# A nanobody against Providencia YciN

A phenylalanine, with a large, greasy ring, sits on a helix of YciN, a small protein from Providencia. That helical stretch also carries a tyrosine and a lysine, with a strand and a loop nearby. Our binder is a nanobody of 122 residues.

Target sequence: MQDNIQYITKDKLIEKANKIIQEHDDFIHGMFVDSVEQHRDTLVFKGEFFLDANGIPTTKSTAAFNMYKHLSHILSAQFHLK

Starting nanobody: QVQLVETGGGLVQAGGSLRLSCAASGNDFSFIFMGWYRQAPGKQRELVAAISIDGFAFYADSVQGRFTISRDNAKNAVYLQMNSLTPEDTAVYFCNAAEPGDDDDDTLEQYWGQGTQVTVSS

Nothing here is measured in a laboratory: the structures are computed, and each effect is called from how a prediction model rates the interface. Residues are numbered sequentially along each chain. We compare every mutant with the running best, initially the starting design, which the model cannot place on the target with confidence.

## 1. S52V and D54S

With these two substitutions in the nanobody's CDR2 loop, predicted binding is reduced. Valine replaces a small hydroxyl side chain, and serine removes a negative charge. Neither parent nor mutant has a dependable pose, so contacts cannot tell us why, and we keep the start.

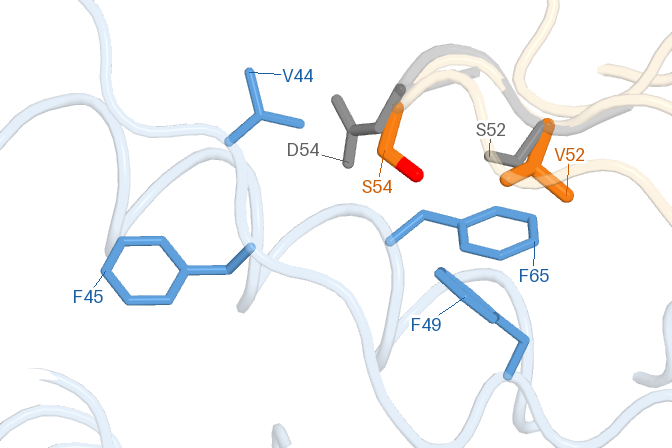
D54S and S52V with target V44, F45, F49 and F65, the old binder laid onto the new pose; in close-ups, old side chains are gray, new ones orange and target residues blue. Here and below, any dashes link polar atoms that lie close in one sampled model; only those that persist from model to model count as bonds in the text.

## 2. F56L

Exchanging this CDR2 ring for leucine is predicted to diminish binding. The side chain stays hydrophobic but becomes smaller. The nanobody's placement remains uncertain, and the substitution is dropped.

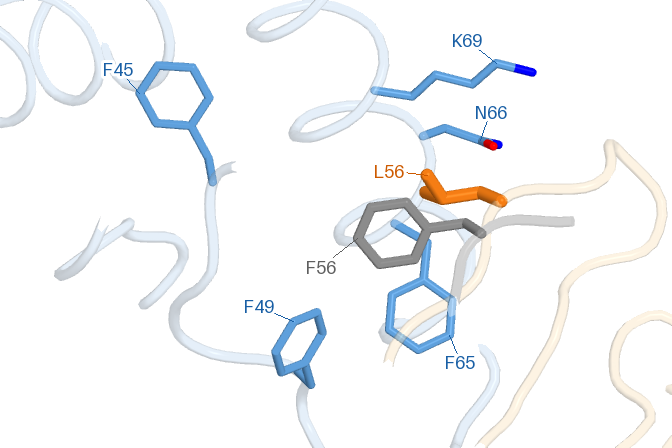
F56L with target F45, F49, F65, N66 and K69.

## 3. F33G and F56W

Predicted binding is weaker for this pair. Glycine strips the side chain from a CDR1 position, while tryptophan enlarges the ring in CDR2. Either could be responsible, and we keep neither.

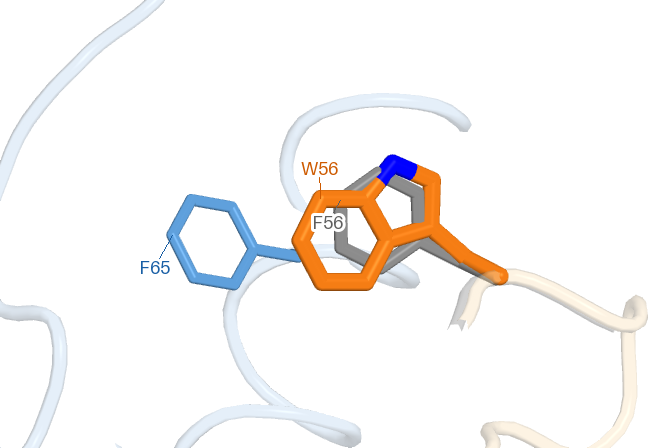
F56W with target F65, the old binder laid onto the new pose.

## 4. D54G, F56M and Y59I

Together, these CDR2 substitutions are predicted to impair binding. They remove a charge and trade two rings for nonaromatic hydrophobic side chains. No reliable interface emerges, so the start stands.

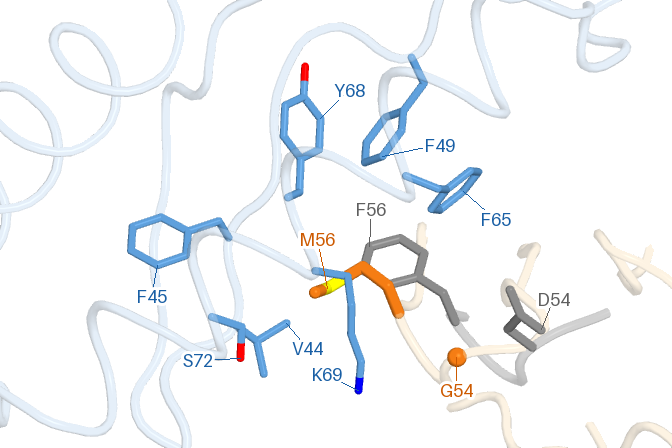
F56M and D54G with target V44, F45, F49, F65, Y68, K69 and S72.

## 5. D54S

On its own, D54S reduces predicted binding and is set aside. The result suggests that this CDR2 aspartate offers something serine lacks, perhaps its charge, though we have no trustworthy pose in which to find a partner.

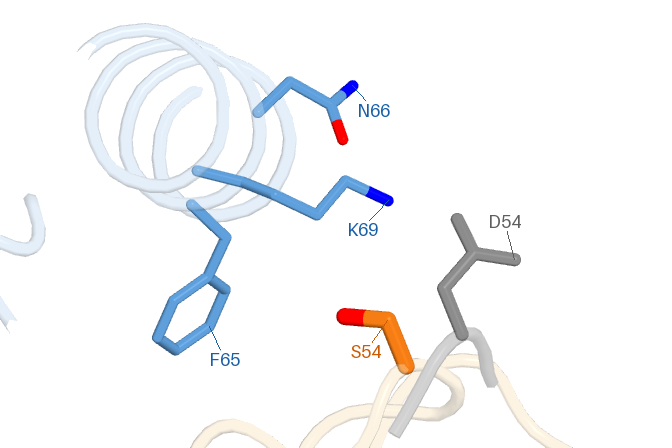
D54S with target F65, N66 and K69.

## 6. F58P and Y59T

This mutant has weaker predicted binding than the start. Two adjacent CDR2 rings disappear, and proline also constrains the backbone. The docking is too uncertain to say which matters, and both substitutions are discarded.

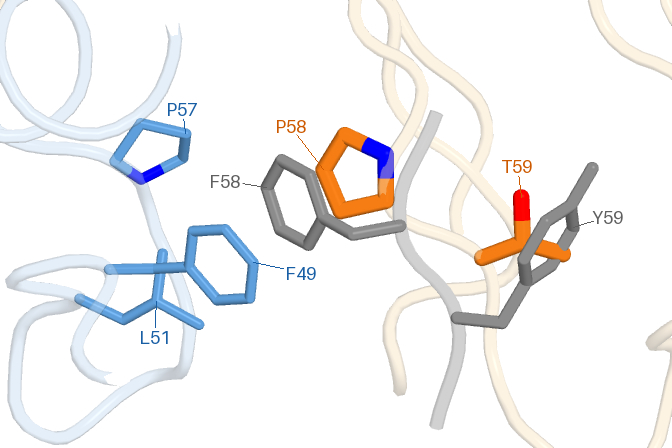
F58P and Y59T with target F49, L51 and P57.

## 7. D54M and F56I

Putting methionine and isoleucine into CDR2 is predicted to diminish binding. The loop loses an acid and a ring, and still finds no settled place on the target. We stay with the start.

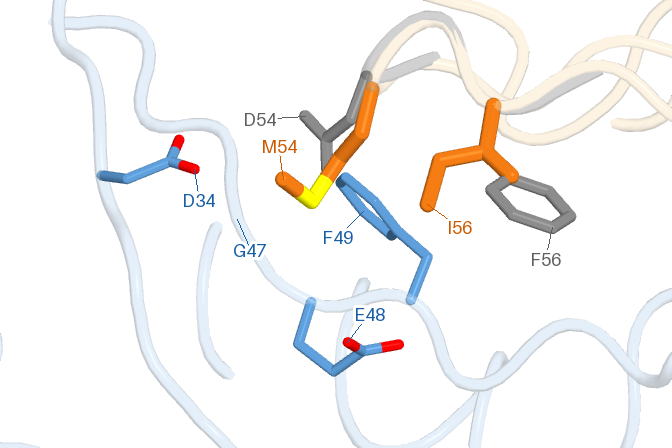
D54M and F56I with target D34, G47, E48 and F49, the old binder laid onto the new pose.

## 8. F56I and D106T

Predicted binding is reduced when isoleucine in CDR2 is paired with threonine in CDR3. The latter takes one charge from a long run of aspartates. There are no reliable contacts to interpret, and neither substitution goes forward.

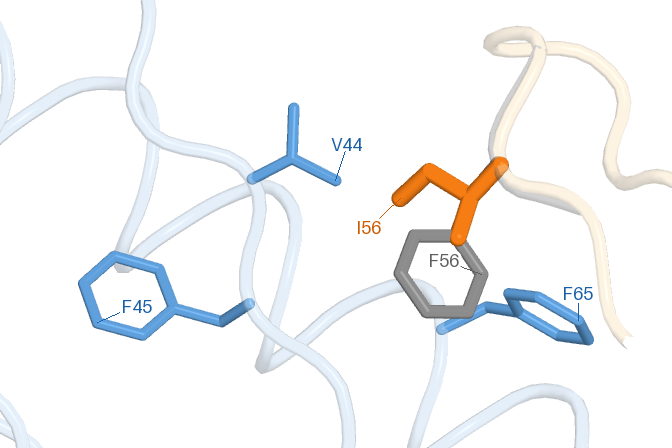
F56I with target V44, F45 and F65, the old binder laid onto the new pose.

## 9. F33I and D54I

These isoleucines, in CDR1 and CDR2, are predicted to impair binding, and the start remains the running best. The pose is still unresolved. Every replacement of the nanobody's D54 so far has fared worse, although only serine was tried alone.

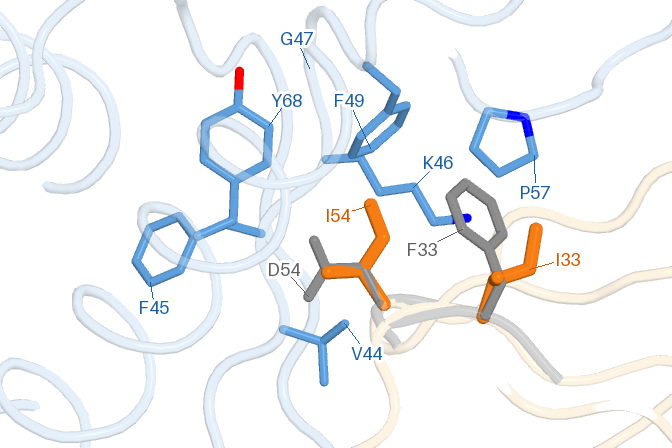
F33I and D54I with target V44, F45, K46, G47, F49, P57 and Y68, the old binder laid onto the new pose.

## 10. S52D and F58Y

This CDR2 pair is predicted to improve binding, and it becomes the running best. Where we had no dependable pose, we now have one. The nanobody's D52 lies against the target's helical F65 and forms a salt bridge with target K69. Its Y58 nestles against target K46, F49, F65 and Y68.

The chemistry makes sense: an acid meets a lysine, and a ring meets an aromatic patch. Because the substitutions arrive together, however, we cannot credit either alone.

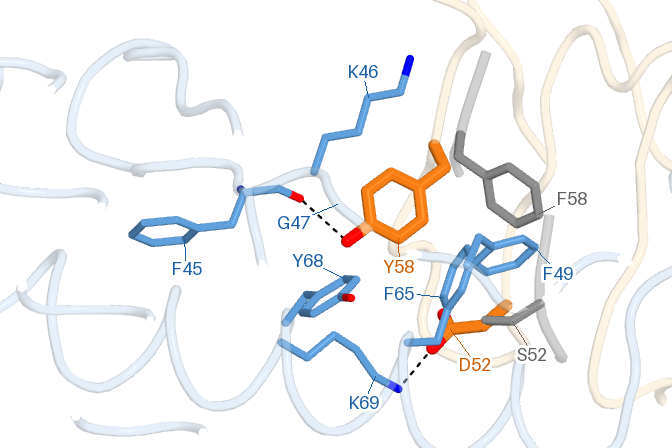
F58Y and S52D with target F45, K46, G47, F49, F65, Y68 and K69.

## 11. F56L

On the new background, predicted binding is improved by F56L, so we keep it. The old CDR2 ring touches target F65, Y68 and K69, whereas leucine holds only F65.

The interface also rearranges. The nanobody's A50 gains contact with target F49, and its Y58 leaves target K46 and F65 while reaching L51. The salt bridge from nanobody D61 to target K46 is lost. Perhaps the smaller side chain lets CDR2 settle better against the target's loop. Recall that the same substitution reduces predicted binding in mutant 2: its value depends on the surrounding sequence.

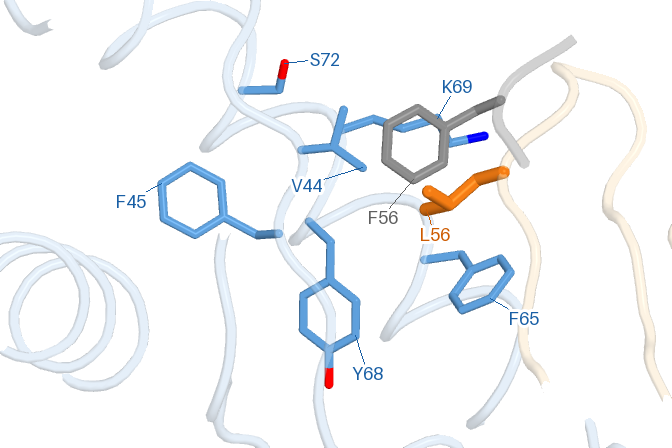
F56L with target V44, F45, F65, Y68, K69 and S72.

## 12. A57T, Y59N and T107H

These substitutions, two in CDR2 and one in CDR3, are predicted to boost binding, and all are carried forward. The nanobody's A57 only grazes target K46 and F65, but threonine brings a hydroxyl and hydrogen-bonds to K46, on the target's strand.

Its Y59 had just brushed target K46, and its T107 target T59; neither replacement keeps a steady contact. The new hydrogen bond is a plausible explanation, though no mutant isolates it.

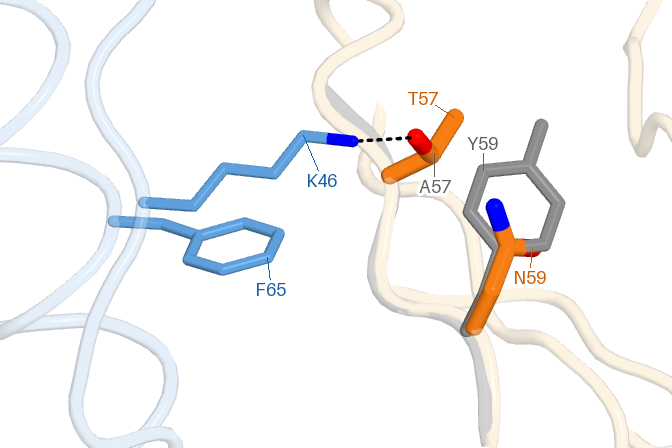
A57T and Y59N with target K46 and F65.

## 13. I32V and A98S

Predicted binding is stronger with this pair, giving us a new running best. In CDR1, the shorter valine gives up a faint touch on target T62. In CDR3, neither alanine nor serine steadily engages the target.

Elsewhere, the nanobody's framework residue Y37 comes to rest on target G55. A small shift in seating could be involved, but the substituted residues' own contacts do not explain the gain.

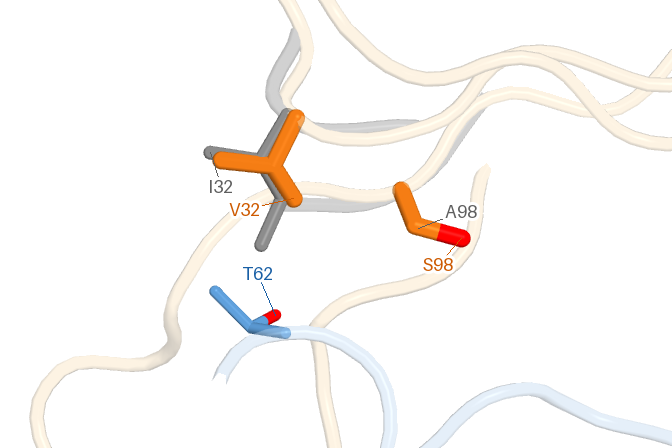
I32V and A98S with target T62.

## 14. F33H and D52P

Here predicted binding is greatly reduced, and the model can no longer place the nanobody confidently. In the running best, F33 of CDR1 lies among target F49, P57, S61, T62 and F65, while D52 of CDR2 touches target F65 and pairs with K69.

Histidine is smaller and more polar than phenylalanine, probably a poor match for that largely hydrophobic pocket. Proline cannot make the salt bridge and may distort CDR2. Either could do the damage, and we reject both.

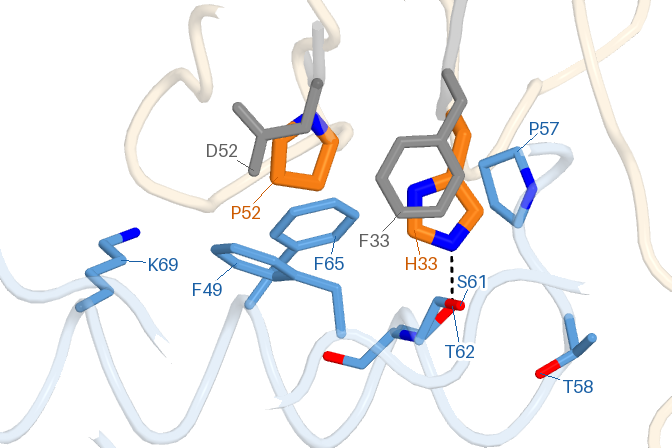
F33H and D52P with target F49, P57, T58, S61, T62, F65 and K69.

## 15. F29S, D102P and D106S

Predicted binding is essentially unchanged, so the running best stays. Nanobody positions 29, in CDR1, and 102, in CDR3, have no steady target contact before or after.

At CDR3 position 106, serine preserves the backbone-to-backbone hydrogen bond with target T59, although a further bond from the nanobody's backbone to that threonine goes. A contact made through the main chain may explain why the side chain can vary.

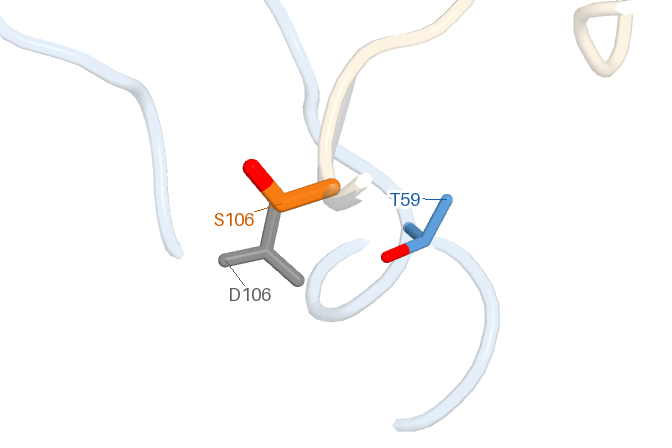
D106S with target T59.

## 16. F29Y, L56F and N59Y

This combination is predicted to impair binding and is not kept. Nanobody position 29 stays clear of the interface, and the restored Y59 of CDR2 only skims target K46. L56, which by now touches target K46, F65 and Y68, becomes a ring contacting F65, Y68 and K69.

The result agrees with mutant 11, where leucine is preferred in this pose, but the other substitutions may contribute.

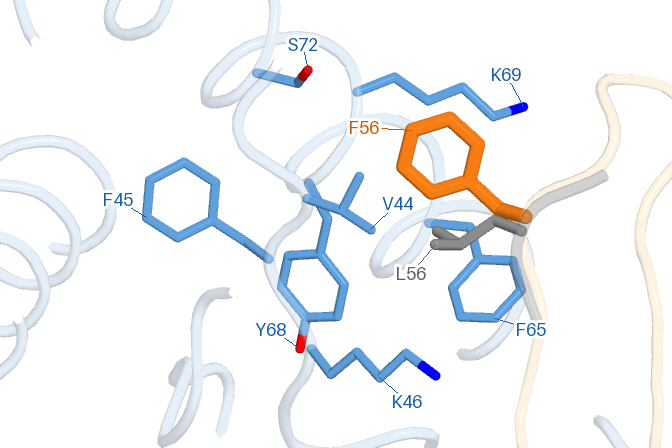
L56F with target V44, F45, K46, F65, Y68, K69 and S72.

## What this target wants

The overall best is mutant 13, carrying I32V, S52D, F56L, A57T, F58Y, Y59N, A98S and T107H. Its predicted binding is much stronger than the start's, and its modelled interface is confident.

Final nanobody: QVQLVETGGGLVQAGGSLRLSCAASGNDFSFVFMGWYRQAPGKQRELVAAIDIDGLTYNADSVQGRFTISRDNAKNAVYLQMNSLTPEDTAVYFCNASEPGDDDDDHLEQYWGQGTQVTVSS

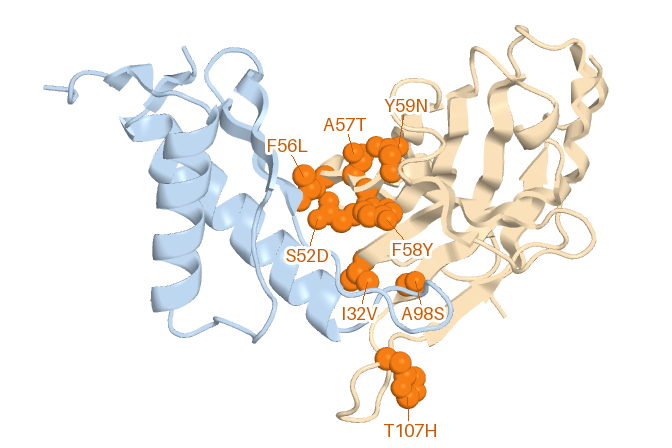
The whole final complex, with the target pale blue, the binder pale orange and side chains that differ from the start as orange spheres.

The predictions favor hydrophobic cover for the target's F65 and F49. The nanobody's aromatic F33 reaches both, its L56 lies against F65 and Y68, and its A50 and Y58 meet F49. Beside this core, they favor polar partners for the target's lysines: acids at nanobody positions 52 and 54 for K69, and a hydrogen-bonding threonine at 57 for K46.

The framework and CDR3 cover the target's loop. Nanobody L47 meets target L51, while Y37 hydrogen-bonds to the backbone of target G55 and joins Q110 and W112 around target I56. Nanobody L108 lies along target P57, T58 and T59, and the backbone at nanobody position 106 holds that same threonine.

The predictions argue against removing the nanobody's charge at 54, restoring the ring at 56 in this pose, or combining histidine at 33 with proline at 52. Its positions 29, 102 and 106 appear more forgiving.